# Designing a minibinder for a RusA family endodeoxyribonuclease

The binder covers a patch of β-strands and adjoining loops on its target, a RusA family crossover junction endodeoxyribonuclease. This surface offers aromatic rings, accessible backbone groups and an acidic loop residue.

Target sequence: MTKQFFLPGPPPTTTDQEKRIGVSKKTGKPYVYADDNLRRAKVYFRDSLAAHQLPAPLDGGVRLIVKWLFPLPADGSHHSGEYKLTKPDTDNLQKALKDTMTRLGFWKDDAQVCSEVSEKFWSDIPGIFIHLEDLS

Starting binder, 78 residues: MTKEELKAELRRRLRAVPNDRAKMIALFKEMIEMARQDPEFDDIYRALRHGLRALQAGEDPQQVKLVALAQLMHGVPQ

Computed backbone of the complex, before any changes:
Amino acid sequence: MTKQFFLPGPPPTTTDQEKRIGVSKKTGKPYVYADDNLRRAKVYFRDSLAAHQLPAPLDGGVRLIVKWLFPLPADGSHHSGEYKLTKPDTDNLQKALKDTMTRLGFWKDDAQVCSEVSEKFWSDIPGIFIHLEDLS
Amino acid sequence: MTKEELKAELRRRLRAVPNDRAKMIALFKEMIEMARQDPEFDDIYRALRHGLRALQAGEDPQQVKLVALAQLMHGVPQ
Repeated sequence: MTKQFFLPGPPPTTTDQEKRIGVSKKTGKPYVYADDNLRRAKVYFRDSLAAHQLPAPLDGGVRLIVKWLFPLPADGSHHSGEYKLTKPDTDNLQKALKDTMTRLGFWKDDAQVCSEVSEKFWSDIPGIFIHLEDLS
Repeated sequence: MTKEELKAELRRRLRAVPNDRAKMIALFKEMIEMARQDPEFDDIYRALRHGLRALQAGEDPQQVKLVALAQLMHGVPQ
């Protein structure tokens, strides 16, 4: 079985690695808080992926191919089809996506993802292309 | 016709087609026949057949269009 779908809209530019530390004015103690962009990214993943939930989790080997399509810069410095050579890092993006897919029941355990490809592009069709393949 | 010329033509057709299931199915059938012409287009052919099956199964035509455009612009998964 192979399922392909598209999550429209600009991919997140922040991940869990961009959490921040503030100091409480009431207690004077440090606390950790998520950046507003990080919070929006988590909402984006949950809402976008929910429409593509499977009737049951995949229970065998999973091949996951992801293409991260970032919107073209307004200054024309990049063109559709070019690899994006700047942050965010693919490993951070994949971790955030797979964490959410695990919570939404695409598989039982993300260890089942035994074949994985992640690419970042500049694109005139901003979004996330996902190819999900049951290898069993 | 080269593989890159085929991809460019298919992207143009996909961007122009109205978001209508019947018109999308007709377009995918035409694109499949174009991709059938040369074994070097087999990855494109298989991607388009997957899209046609998705349309016929009732999947959202806009989703199928975006999936196809992404593949024609940024590579067809093996």

The binder's fourth helix supplies most of the contacts. All structures and outcomes here are computed predictions, and none has been checked by experiment. Each candidate is compared with the parent sequence, the best design so far, and only improvements are carried forward.

## V67→H

What happens when histidine replaces this valine in helix 4?

Result: V67→H is predicted to be severely damaging. Valine rests against target Q4, F5 and F129, whereas the candidate cannot be placed reliably. A larger, more polar ring probably fits this site poorly.

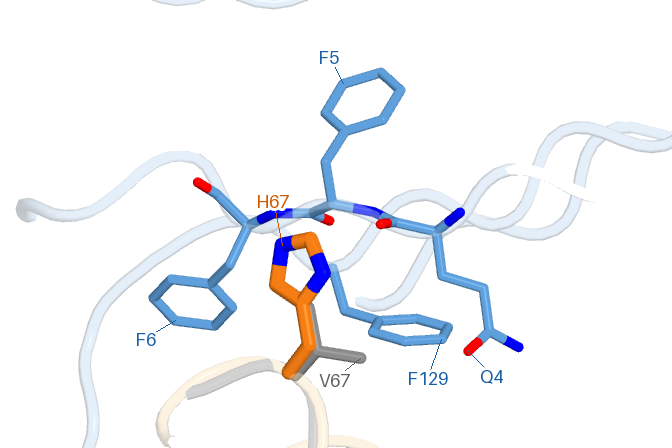
V67→H on the parent's pose, with the old side chain gray, the new one orange and target Q4, F5, F6 and F129 blue. Throughout, dashed lines are the polar contacts of just the one model drawn; the text counts only contacts that most of the models share.

## K65→R

Does it matter which basic residue sits here in helix 4?

Result: With K65→R, the binder is predicted to bind more tightly, and this becomes the parent sequence. Neither residue touches the target consistently, so contacts do not explain the gain.

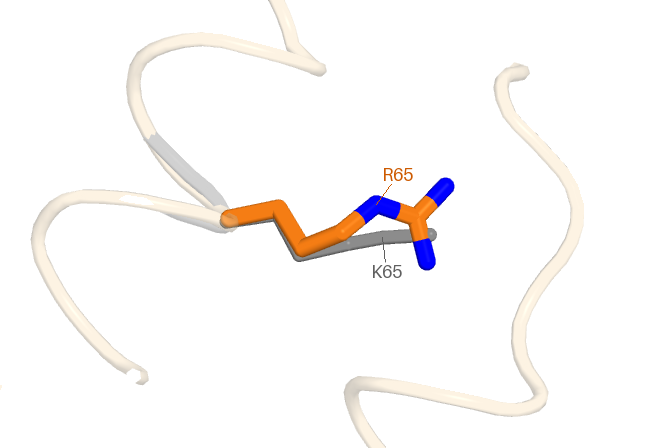
K65→R, with no target residue near enough to draw.

## G75→E

How does glutamate fare in the loop after helix 4?

Result: G75→E makes the modelled interaction much weaker. Glycine grazes target K67; glutamate meets target G81, and the binder shifts. Despite new contacts elsewhere, binder H74 loses its backbone hydrogen bond to target K67 and its packing against target L69.

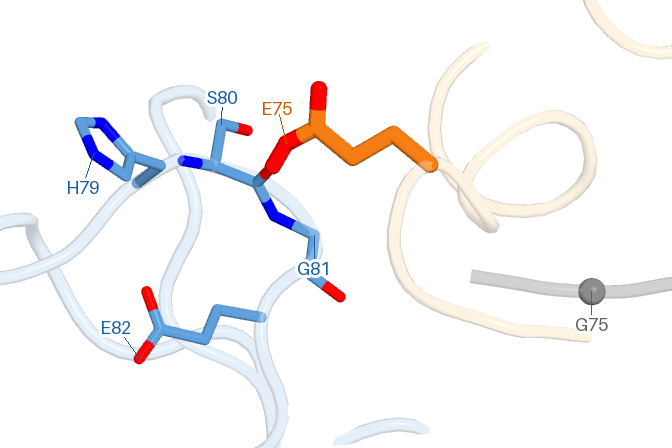
G75→E near target H79, S80, G81 and E82, with the old binder laid onto the new pose.

## L66→F

What does an aromatic ring do at this helix 4 position?

Result: L66→F is predicted to be tolerated, with little change, and leucine stays. Both residues lie against target F6. Phenylalanine also reaches target I125, so an extra contact need not bring a benefit.

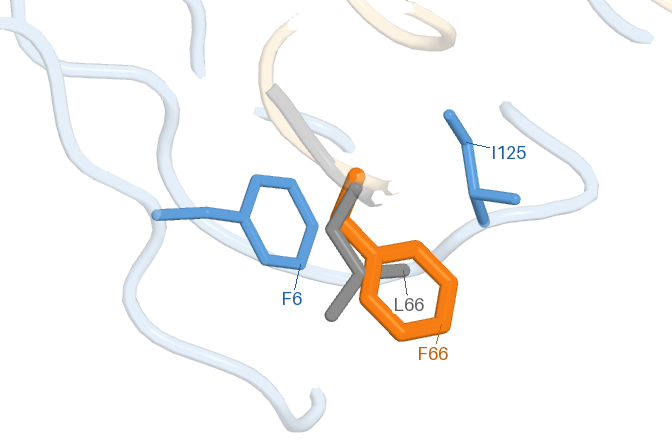
L66→F beside target F6 and I125.

## R15→Q

What if this helix 1 arginine becomes a neutral amide?

Result: The R15→Q candidate is expected to be a weaker binder. Arginine forms a salt bridge with target D124, while glutamine finds no lasting partner. Binder R11 pairs with that aspartate instead, apparently without making up the loss.

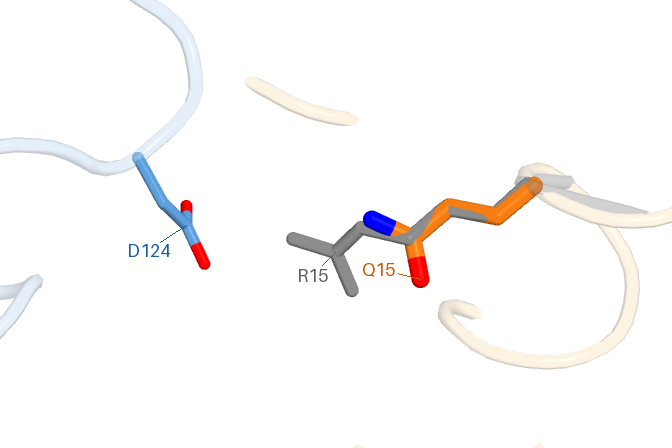
R15→Q beside target D124.

## H50→Y

How does tyrosine compare with histidine in helix 3?

Result: H50→Y is predicted to be advantageous and joins K65→R in the parent sequence. Histidine only brushes target T2 and Q4. Tyrosine settles against target K3 and Q4 and hydrogen-bonds to the latter's backbone. Its longer reach seems to outweigh the lost contact between binder V67 and target F129.

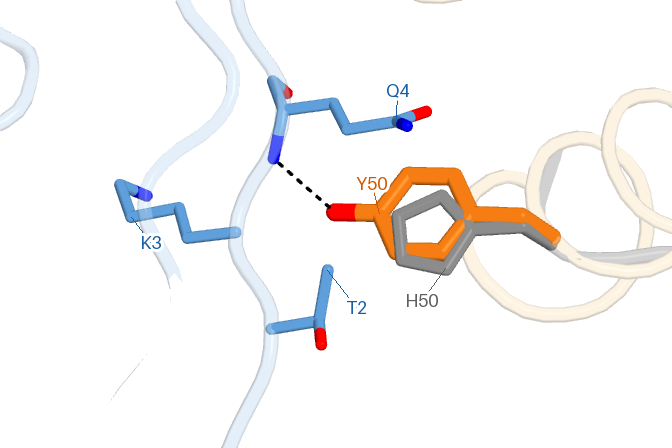
H50→Y beside target T2, K3 and Q4.

## Q63→Y

What follows when tyrosine replaces this helix 4 glutamine?

Result: By the model, Q63→Y leaves the design far less likely to bind. Glutamine touches target F6 and H52 and hydrogen-bonds to the F6 backbone. Tyrosine trades these for contact with target P8, suggesting that the amide provides an important anchor.

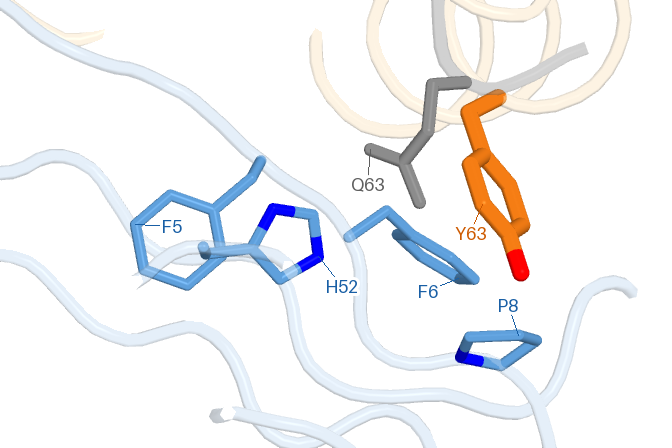
Q63→Y among target F5, F6, P8 and H52.

## R15→V

How does a small hydrophobic residue fare in helix 1?

Result: R15→V is predicted to bind much more weakly. The salt bridge to target D124 again passes to binder R11, and binder M73 leaves target S80. Glutamine has these effects too, so valine's larger penalty may reflect its poorer fit to a helix.

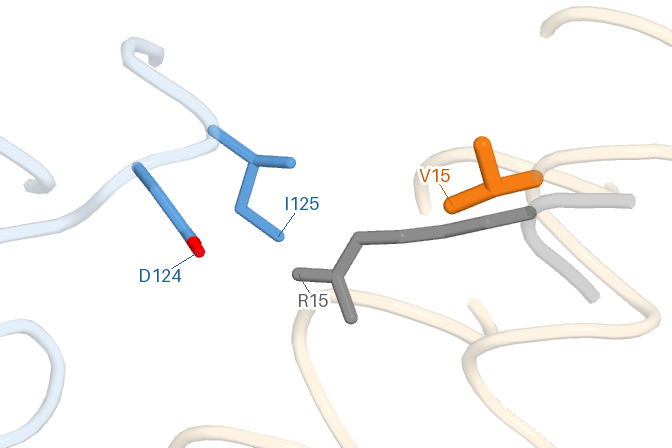
R15→V near target D124 and I125.

## A70→K

What happens when lysine replaces this helix 4 alanine?

Result: A70→K sharply weakens the modelled interaction. Alanine's methyl group nestles against target F6 and F129; with lysine, no dependable arrangement emerges. A long, charged chain probably cannot be accommodated against these rings.

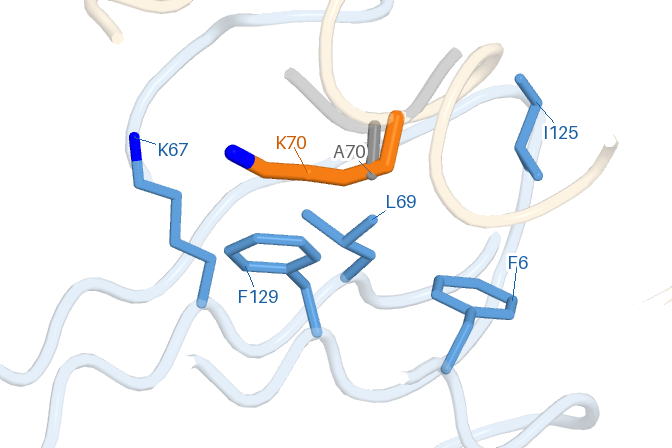
A70→K among target F6, K67, L69, I125 and F129.

## V67→R

How does arginine compare with valine on helix 4?

Result: V67→R is expected to give a far weaker binder. Arginine keeps valine's contacts with target Q4 and F5, adding target F129 and a hydrogen bond to the Q4 backbone. However, binder Q63 loses target H52, and binder A70 loses target F129. Bulk and charge here may cost more than the new bond returns.

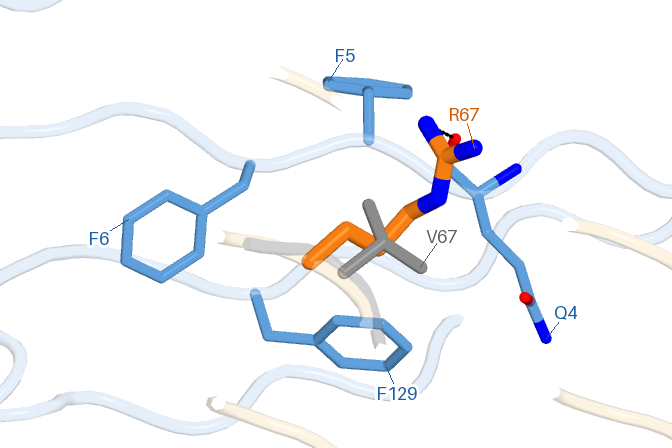
V67→R among target Q4, F5, F6 and F129.

## H74→I

What does isoleucine do at the end of helix 4?

Result: H74→I is predicted to be highly damaging. Histidine lies against target L69, F121 and S123, hydrogen-bonding to that serine and, through its own backbone, to target K67. Isoleucine merely skims target F121, the binder moves, and binder P77 loses target I65 and F129. The polar ring appears to hold this end in place.

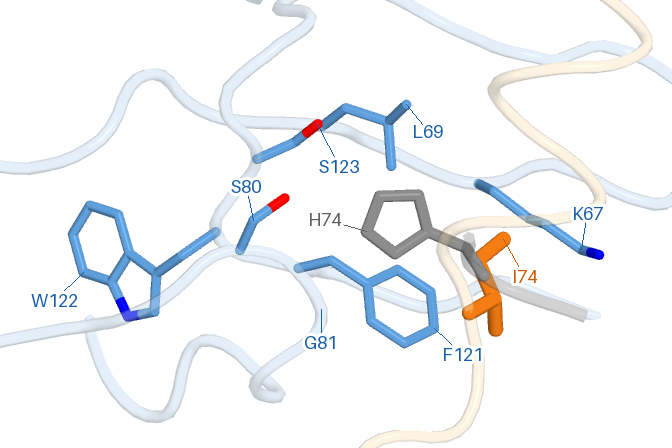
H74→I among target K67, L69, S80, G81, F121, W122 and S123.

## A70→F

What if phenylalanine faces the target's aromatic rings from helix 4?

Result: A70→F is much less likely to bind, by the model. Alanine's fit against target F6 and F129 gives way to a complex with no reliable placement. Since lysine does likewise, size is probably the shared problem.

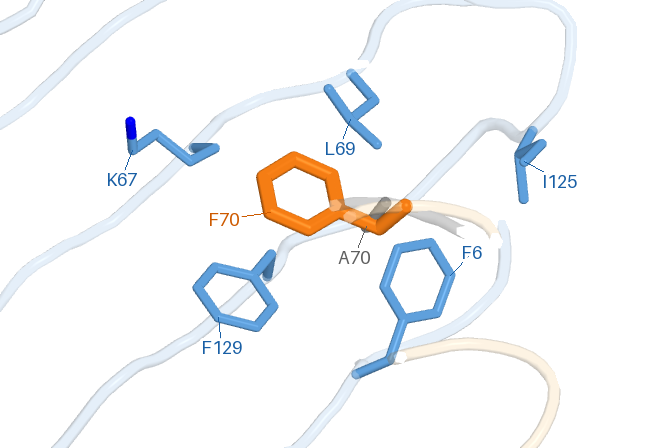
A70→F among target F6, K67, L69, I125 and F129.

## G75→D

How does the shorter acidic residue behave in the binder's loop?

Result: The modelled interaction gets far weaker with G75→D. Glycine's light touch on target K67 is replaced by aspartate against target Y83. The binder repositions, and its H74 loses the hydrogen bond to target S123.

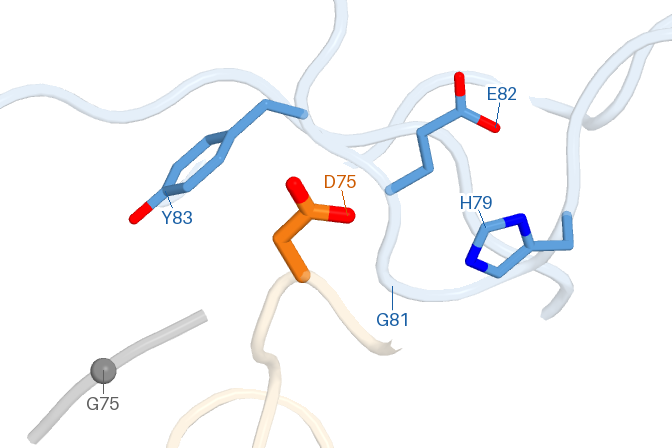
G75→D near target H79, G81, E82 and Y83, with the old binder laid onto the new pose.

## M73→T

What changes when threonine replaces this helix 4 methionine?

Result: M73→T leaves predicted binding about the same, so methionine stays. Its packing against target S80 becomes glancing contact with target S80, G81 and I125, suggesting that this position contributes little.

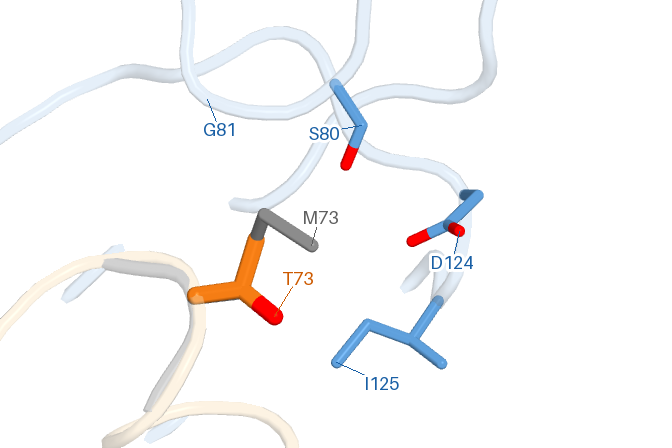
M73→T near target S80, G81, D124 and I125.

## G75→L

What about an uncharged side chain in the binder's loop?

Result: G75→L is predicted to bind more weakly. Leucine loses glycine's faint contact with target K67 and finds no stable replacement. The binder shifts, breaking the hydrogen bond from its Q71 to target Q4. All three replacements move the binder, so glycine's small size or backbone freedom probably matters.

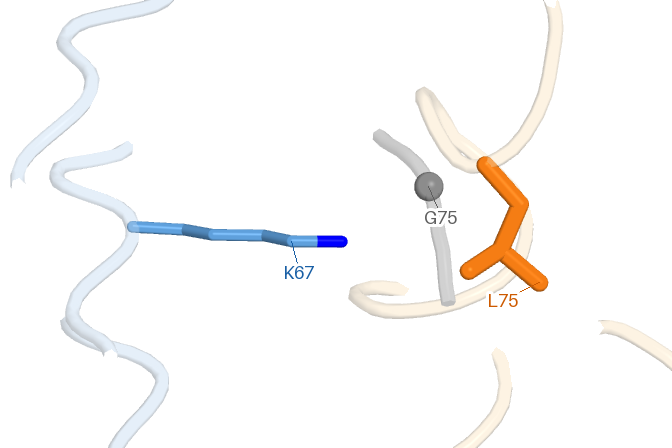
G75→L near target K67.

## Q71→I

How does isoleucine compare with this helix 4 glutamine?

Result: By the model, the Q71→I candidate is less likely to bind. Both residues touch target F129, but isoleucine cannot make glutamine's hydrogen bond to target Q4, a likely cause of the decline. Binder P77 also loses target I65.

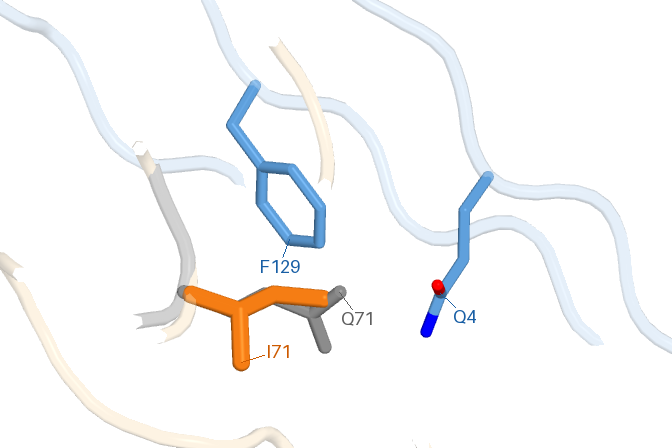
Q71→I beside target Q4 and F129.

## Q63→N

What happens when this helix 4 amide is shortened by one carbon?

Result: Q63→N strengthens the modelled interaction and is kept. Asparagine gives up target H52 but retains the packing and backbone hydrogen bond with target F6. Binder V67 gains contact with target F6 and F129, so the shorter amide may let the helix sit more snugly.

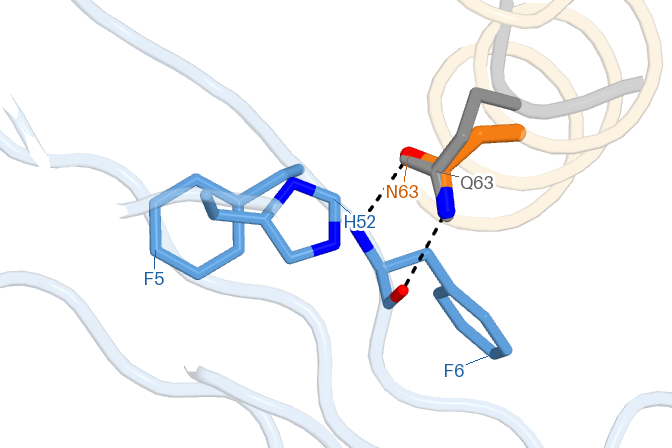
Q63→N beside target F5, F6 and H52.

## K65→R/H50→Y/Q63→N

The best design overall carries these three mutations and is expected to be a much stronger binder than the start.

Final sequence: MTKEELKAELRRRLRAVPNDRAKMIALFKEMIEMARQDPEFDDIYRALRYGLRALQAGEDPQNVRLVALAQLMHGVPQ

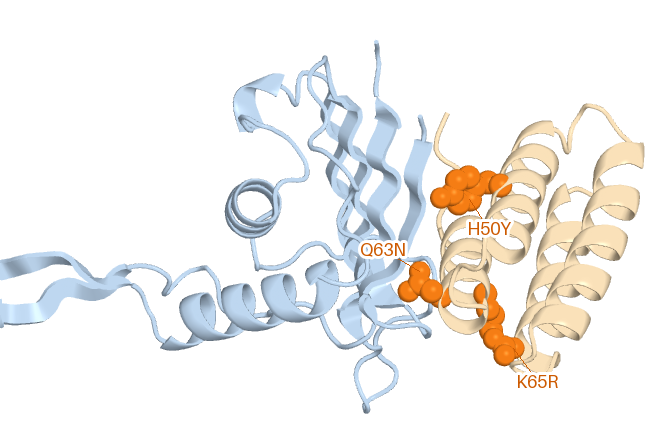
The final complex, with the target pale blue, the binder pale orange and the side chains changed by K65→R/H50→Y/Q63→N as orange spheres.

## What this target wants from a binder

The predictions favor compact hydrophobic residues, binder V67 and A70, over target F6 and F129. Around them, they favor hydrogen-bonding side chains: binder Y50 and N63 for the target's backbone, Q71 for target Q4, and H74 for target S123. Binder R15 supplies the positive charge for target D124, while binder R65 is preferred without an evident contact. Binder positions 66 and 73 tolerate the alternatives tried.

In the binder, the predictions argue against bulk at 70, large polar residues at 67, tyrosine at 63, isoleucine at 71 or 74, removing the charge at 15, and replacing G75.